The starting design is a 64-residue minibinder against a VapC9 PIN-like domain-containing protein from Nitrososphaerota.

Target sequence: MVEVICDTSFLIHLATRKIKNMDSINTEIGQIQFVVPSAVLNELKKLSKSQKKKQDAITTLEFARNLKTTQMSGKFADQAIIERVRKRGGIIATVDNELKNKIKSLNGSVMSFSNDKIVLES

Starting design: PPSEAQFEIVRNFVRRLALIFLLQNSSKEDRRRAVQNIIRFGRKQGLSKDEIREVIREVLAEVQ

Co-folded model of the target and the binder:
């Protein structure tokens, strides 16, 4: 079982967008488990109370009830994720190019979306 | 009666959870909890429990 840590951008995409390659991901990297940091849940809760992306955030929170959550040190989601990768490595799921580049520079692995497909970029 | 758009919202929610079950080793308890969450979500979208069950059957049949 390989844990994949989701940022807010990826989790919203996972919960709300079409995905075409579900079967091939399992054969490429084995059995995975998506994990949601507590800071990401807090960001989604704030978005659900705002006017911007309110409905997507509500849907994503309901979807995330079916995912494992994890406590991470730090107040901000991207900082917490970067610190976890620096210490332990891992696979981070994000669509944010700045975060992708930072994770790759730390020799972490990036999962993302390309053309409605989930891809492992490194 | 719910609109086709409301049905499609619930269908997509179920499809996403089916993705999770394909990618994760889900227990029977996890699947039962997911059905409960689908029913809660679908009722918020305006579907009846029976309509939600039909959506679940349709999506599970198409996921191959």
């Amino acid at each position: 079982m390989v844990e994949v840590i989701c940022d807010t951008s990826f989790l919203i995409h996972l919960a709300t967008r079409k995905i075409k390659n579900m079967d091939s991901i399992n054969t490429e990297i084995g059995q995975i488990q998506f994990v949601v940091p507590s800071a990401v849940l807090n960001e989604l809760k704030k978005l659900s109370k705002s006017q911007k992306k309110k409905q997507d955030a509500i849907t994503t929170l309901e979807f995330a009830r079916n995912l494992k959550t994890t406590q991470m040190s730090g107040k901000f989601a991207d900082q917490a994720i970067i610190e976890r990768v620096r210490k332990r490595g891992g696979i981070i799921a994000t669509v944010d190019n700045e975060l992708k580049n930072k994770i790759k520079s730390l020799n972490g692995s990036v999962m993302s979306f390309s053309n409605d497909k989930i891809v492992l970029e490194s | 009666p719910p609109s086709e758009a409301q049905f499609e919202i619930v269908r997509n929610f179920v499809r996403r959870l089916a993705l999770i079950f394909l990618l994760q080793n889900s227990s029977k308890e996890d699947r039962r909890r997911a059905v409960q969450n689908i029913i809660r979500f679908g009722r918020k979208q305006g579907l009846s429990k029976d309509e939600i069950r039909e959506v679940i059957r349709e999506v599970l049949a198409e996921v191959q």

The binder's first helix lies across a largely hydrophobic patch that includes target I19, F34, F63 and L67. Its second helix meets a more polar stretch around target E62, R65 and N66. None of these binders has been made or assayed, so every structure and binding effect here is a prediction. Each candidate is built on the incumbent, the best design so far, and compared with it.

## Candidate 1: L17N

Binder L17, in the first helix, rests against target F63 and N66. The substitution is predicted to be strongly deleterious, and no reliable binding mode emerges. A small polar amide is probably a poor partner for the aromatic ring.

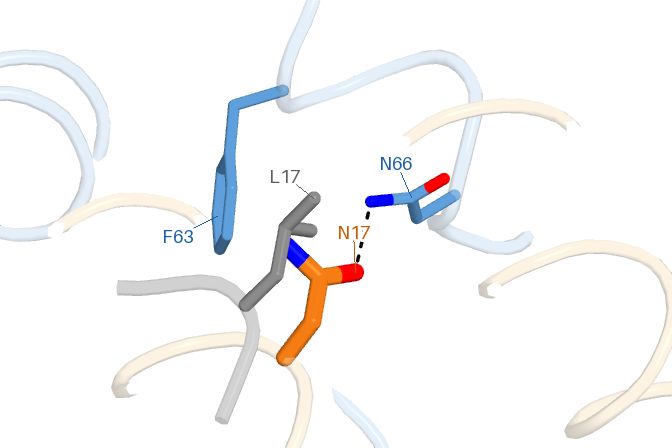
L17N beside target F63 and N66, with the old side chain gray, the new one orange and target residues blue. Each close-up shows one of several predicted models, with close polar atoms joined by dashes; a bond that most other predictions lack is treated as absent in the text.

## Candidate 2: K44R

In the second helix, binder K44 forms a salt bridge with target E62. The predicted effect is neutral. Arginine keeps the bridge and also packs against E62, so the two cations seem interchangeable. The starting design remains the incumbent.

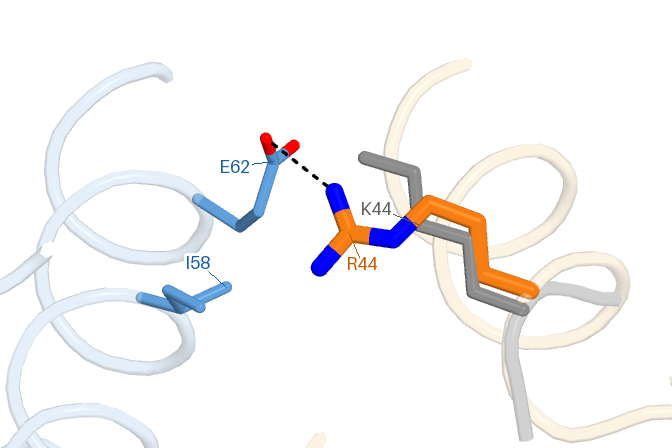
K44R with target I58 and E62.

## Candidate 3: A34L

Binder A34, also in the second helix, only grazes target N66. Leucine is predicted to be deleterious, and the binder's placement becomes uncertain. There may be too little room for a larger side chain.

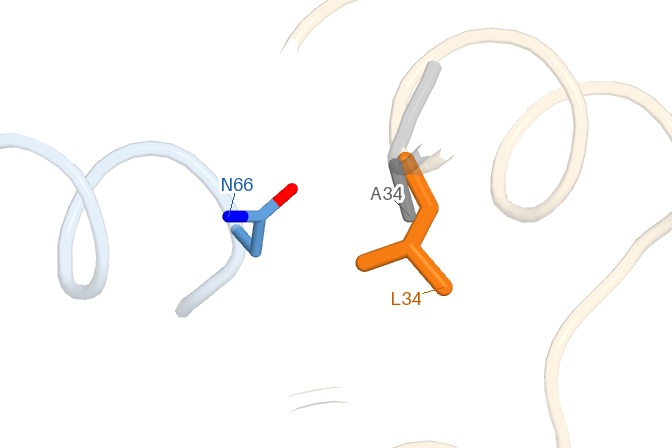
A34L with target N66.

## Candidate 4: R16W/L23I

Binder R16 lies against target A15 and F63 and hydrogen-bonds to the backbone of target R17. Binder L23 contacts target I25, I32 and F34, with a backbone-to-backbone hydrogen bond to I32. The pair has a negative predicted effect and yields no dependable pose. Tryptophan lacks arginine's flexible reach and isoleucine branches close to the backbone; either could be responsible.

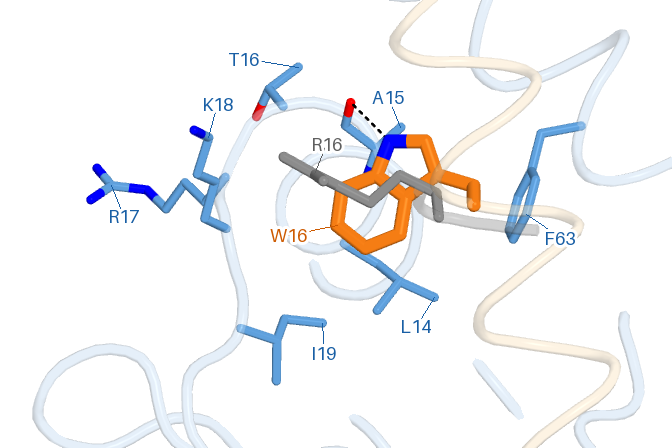
R16W with target residues L14 through I19 and F63.

## Candidate 5: R16D

This substitution reverses the charge of binder R16, the residue touching target A15, R17 and F63. The predicted effect is strongly negative, with no trustworthy pose. Aspartate is short and cannot donate hydrogen bonds as arginine does, so it probably loses both the packing and the link to the target backbone.

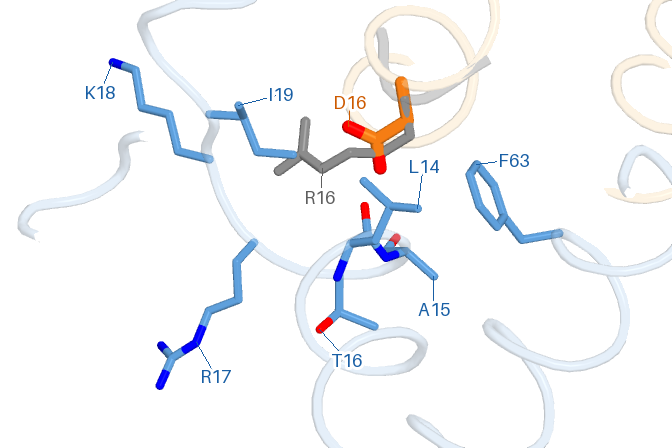
R16D, overlaid on the earlier design's pose, with target residues L14 through I19 and F63.

## Candidate 6: L23Q/F41P

Binder L23 sits among target I25, I32 and F34, while binder F41 covers target T59 and E62. Together the substitutions are predicted to be highly deleterious, leaving the complex ill-defined. Glutamine brings polarity to a greasy site and proline tends to disrupt a helix, but their effects cannot be separated.

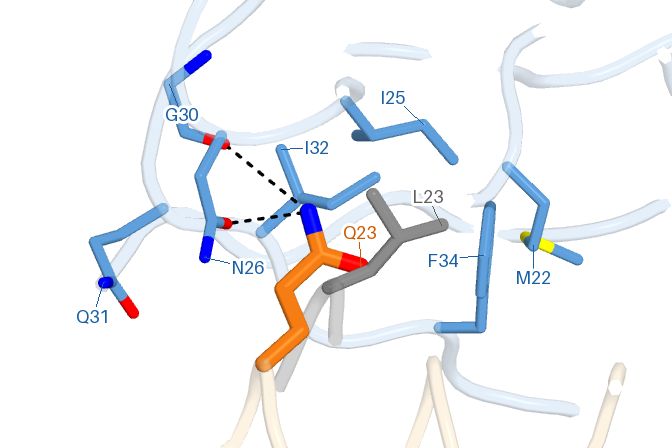
L23Q with target residues including I25, I32 and F34.

## Candidate 7: L19W

Binder L19 touches target I19 and M22, both in a loop. Tryptophan is predicted to be neutral. It keeps only the M22 contact, and binder L23 loses its backbone bond to target I32. The large ring seems to fit without adding anything, and it is not carried forward.

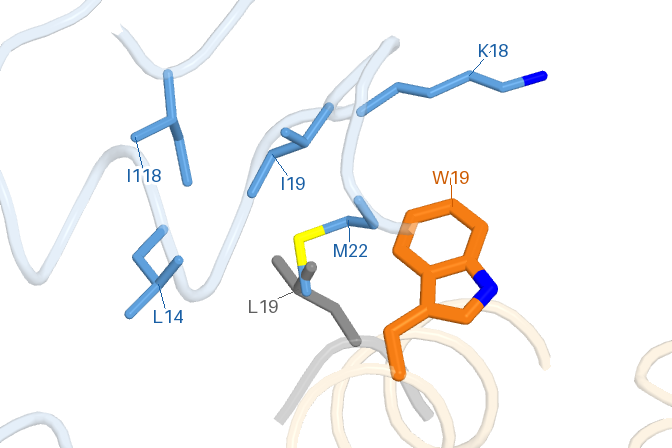
L19W with target L14, K18, I19, M22 and I118.

## Candidate 8: F13E/F41L

Binder F13 leans on target E62 and F63, and binder F41 on target T59 and E62. The predicted effect is large and negative, and no convincing pose results. Glutamate may be repelled by E62, while leucine offers less surface than phenylalanine. Neither is tried alone.

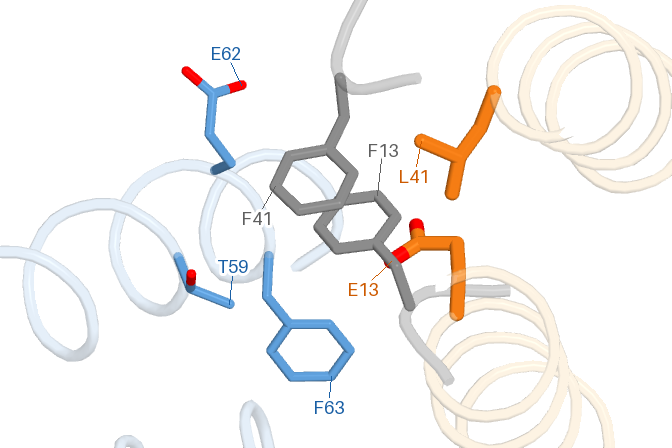
F13E/F41L with target T59, E62 and F63.

## Candidate 9: L22A/Q24M

Near the end of the first helix, the backbone of binder L22 hydrogen-bonds to target N26. Binder Q24 lies on target Q33 and hydrogen-bonds to the backbone of target F34. This pair is predicted to be strongly beneficial and becomes the incumbent.

Binder A22 makes no lasting contact, while M24 packs against target Q33, F34 and L67 and bonds through its backbone to target Q31. The backbone of binder L23 trades its bond to target I32 for one to N26. Binder F13 also gains target T59, and binder F21 gains target N66. Methionine plausibly suits the hydrophobic patch better than glutamine, though alanine may help the helix settle, and the credit belongs to the pair.

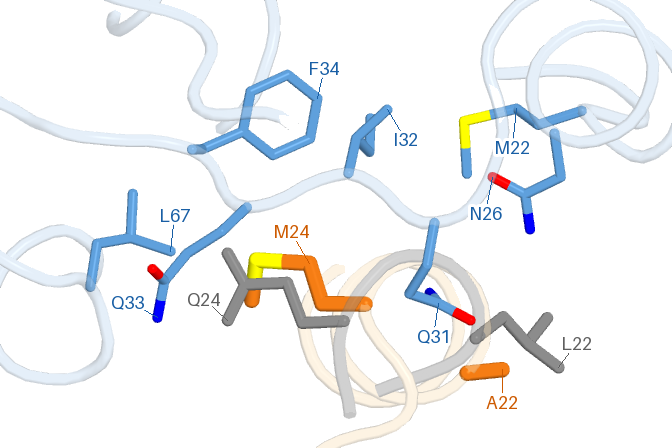
L22A/Q24M with target residues including N26, Q31, Q33, F34 and L67.

## Candidate 10: L17D/L23V

Binder L17 still contacts target F63 and N66. Binder L23 now touches target M22, with backbone bonds to target N26 and Q31. The combination is predicted to be severely deleterious and cannot be placed reliably. Aspartate beside F63 would echo the trouble with asparagine, and the shorter valine may add to it.

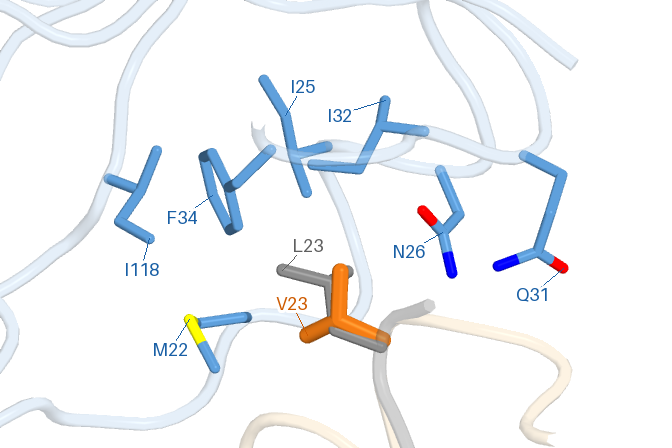
L23V, overlaid on the earlier design's pose, with target residues including M22, N26 and Q31.

## Candidate 11: F21W

In the incumbent, binder F21 rests on target N66. Tryptophan has a strongly negative predicted effect, and the binding mode is left unresolved. Its double ring may be too large for this space.

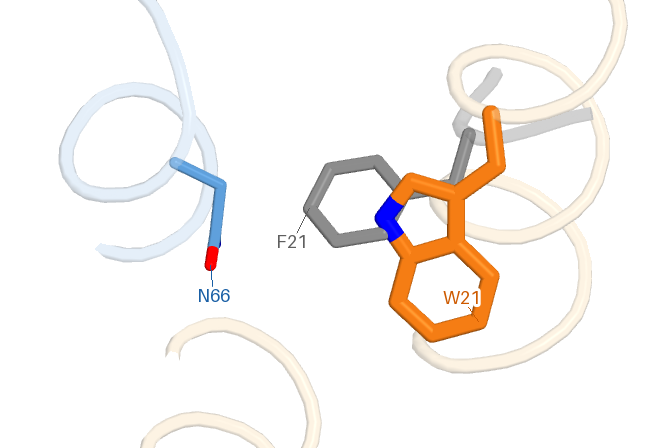
F21W with target N66.

## Candidate 12: F13W/I20Y

Binder F13 spans target T59, E62 and F63, and binder I20 nestles against target L14, F34 and F63. Enlarging both is predicted to be highly deleterious, with no credible pose. Crowding at either site could explain this, as could burying the tyrosine hydroxyl among nonpolar groups.

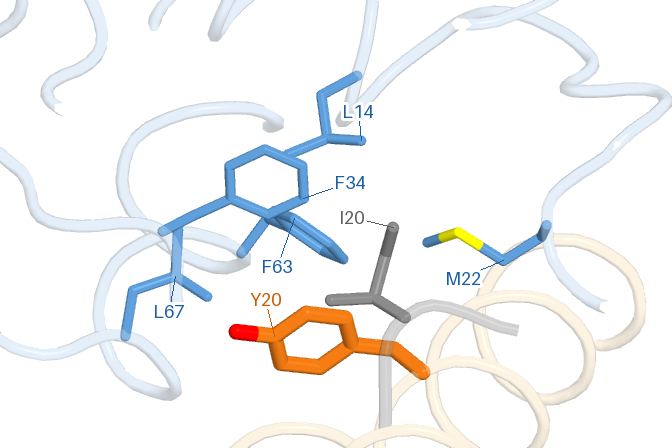
I20Y with target L14, M22, F34, F63 and L67.

## Candidate 13: L17I

Here binder L17, against target F63 and N66, is exchanged for its isomer. The predicted effect is strongly negative. Isoleucine touches the same two residues, but binder F13 loses target T59, binder R16 no longer packs against target R17, and binder L23 loses its bond to target N26. Branching near the backbone may shift the helix. Along with L17N, this suggests that the site needs leucine's shape as well as its hydrophobicity.

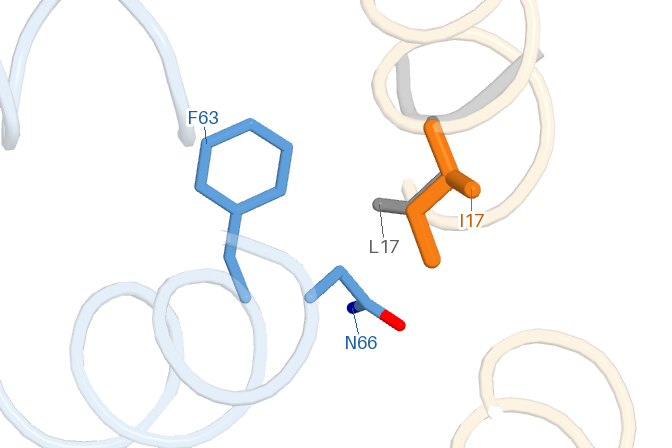
L17I with target F63 and N66.

## Candidate 14: K44M

This substitution removes the charge from binder K44, the salt-bridge partner of target E62. It is predicted to be beneficial and joins L22A/Q24M in the incumbent. Methionine packs against E62 with no ion pair. An exposed salt bridge may gain little once the cost of shedding water is paid. Arginine also packed here without benefit, so losing the charge may matter more than adding the contact.

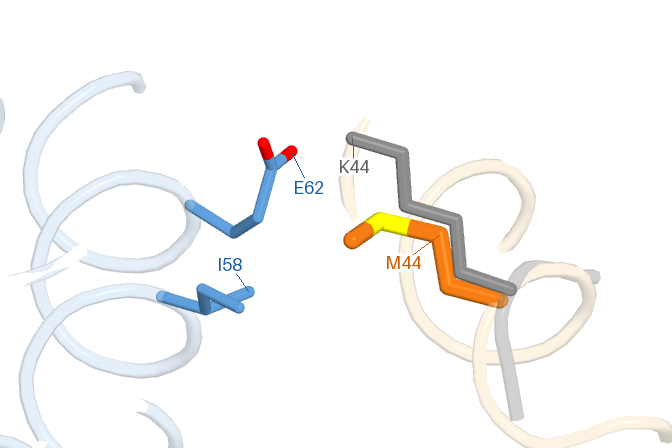
K44M with target I58 and E62.

## Candidate 15: L19F/N37S

Binder L19 now contacts target I19 and N21. Binder N37 lies against target R65 and N66 and hydrogen-bonds to the latter. The predicted effect of the pair is negative. Phenylalanine reaches target I19, M22, I25 and I118, and serine hydrogen-bonds to target E62 and N66. However, binder M24 loses target F34 and binder M44 loses target E62, so the local gains may cost fit elsewhere.

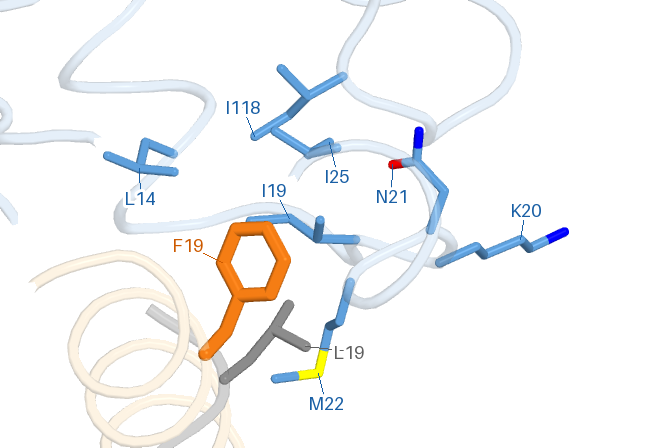
L19F with target residues including I19, N21, M22, I25 and I118.

## Candidate 16: E58D

Binder E58, in the third helix, has no persistent contact with the target. Aspartate is predicted to be deleterious. It makes no steady contact either, so the interface offers no explanation. Its weaker tendency to form helices is one possibility.

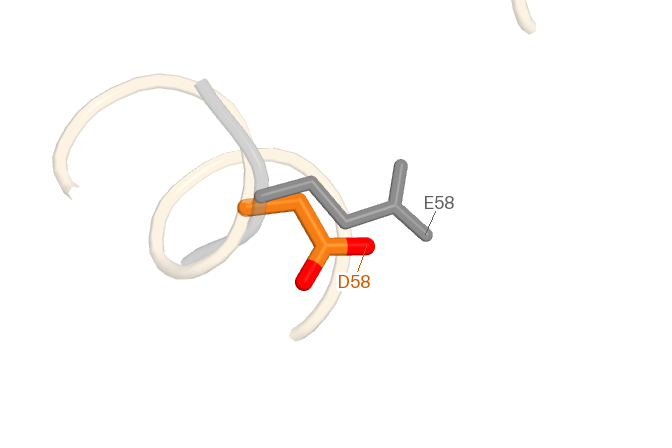
E58D, with no target residue near enough to be drawn.

## Candidate 17: L19F

Binder L19, next to target I19 and N21, is now changed alone. Phenylalanine is predicted to be strongly deleterious. It again reaches target I19, M22, I25 and I118, and binder L23 gains target I32. But binder R16 loses its packing on target A15 and T16 and its hydrogen bond to the A15 backbone. Since tryptophan was tolerated in the starting design, size alone is an unlikely cause; this ring's position may pull R16 away.

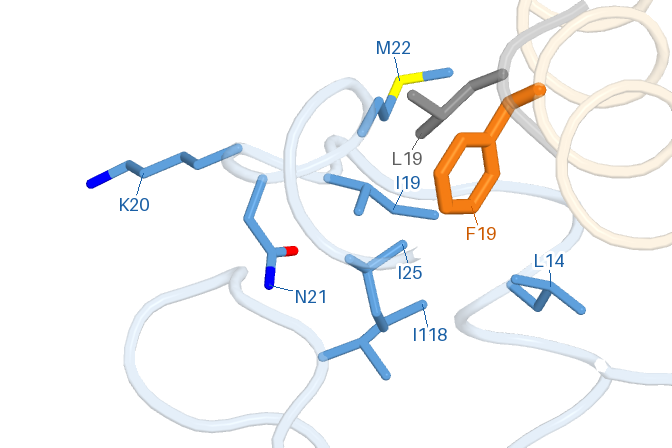
L19F with target residues including I19, N21, M22, I25 and I118.

## Candidate 18: N37S

Binder N37, which touches target R65 and N66, is likewise changed alone. The predicted effect is large and negative. Serine hydrogen-bonds to target N66 and to both the side chain and backbone of E62, but gives up asparagine's packing. Binder I20 trades target F34 for L67, binder L19 loses target I19, and binder L23 gains target M22 and I32. The shorter side chain may reseat the binder less favorably. The contacts do not explain why L19F and N37S each fare worse alone than together.

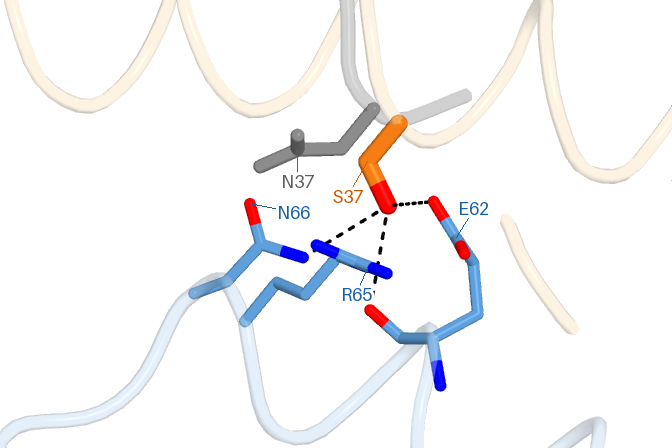
N37S with target E62, R65 and N66.

## The resulting design

The best design overall carries L22A/Q24M/K44M. Its modelled interface is well defined, and its predicted binding is much better than that of the starting design.

Final sequence: PPSEAQFEIVRNFVRRLALIFALMNSSKEDRRRAVQNIIRFGRMQGLSKDEIREVIREVLAEVQ

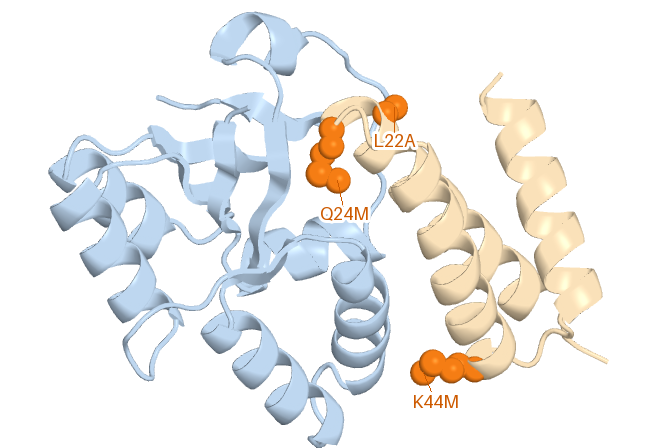
The whole complex, with the target pale blue, the binder pale orange and the side chains that differ from the start as orange spheres.

## What this target wants

The predictions favor a first helix with closely fitted hydrophobic side chains: binder F13 and L17 on target F63, I20 and L23 on target F34, and F21 on target N66. Binder M24, introduced together with A22, extends that surface toward target L67. Binder R16 supplies a long hydrogen-bond donor for the backbone of target A15 through R17, with binder L19 kept alongside.

On the second helix, they favor a small residue at binder position 34, asparagine at 37 against target R65 and N66, and nonpolar F41 and M44 against target E62. Binder R40 retains a salt bridge to E62, though that position is never varied.

The changes to avoid, by these predictions, are polar or beta-branched residues at binder position 17, aspartate at 16 or 58, phenylalanine at 19, extra bulk at 21 or 34, and serine at 37. Binder positions 13, 20, 23 and 41 are altered only in pairs, so the case for preserving each is less direct.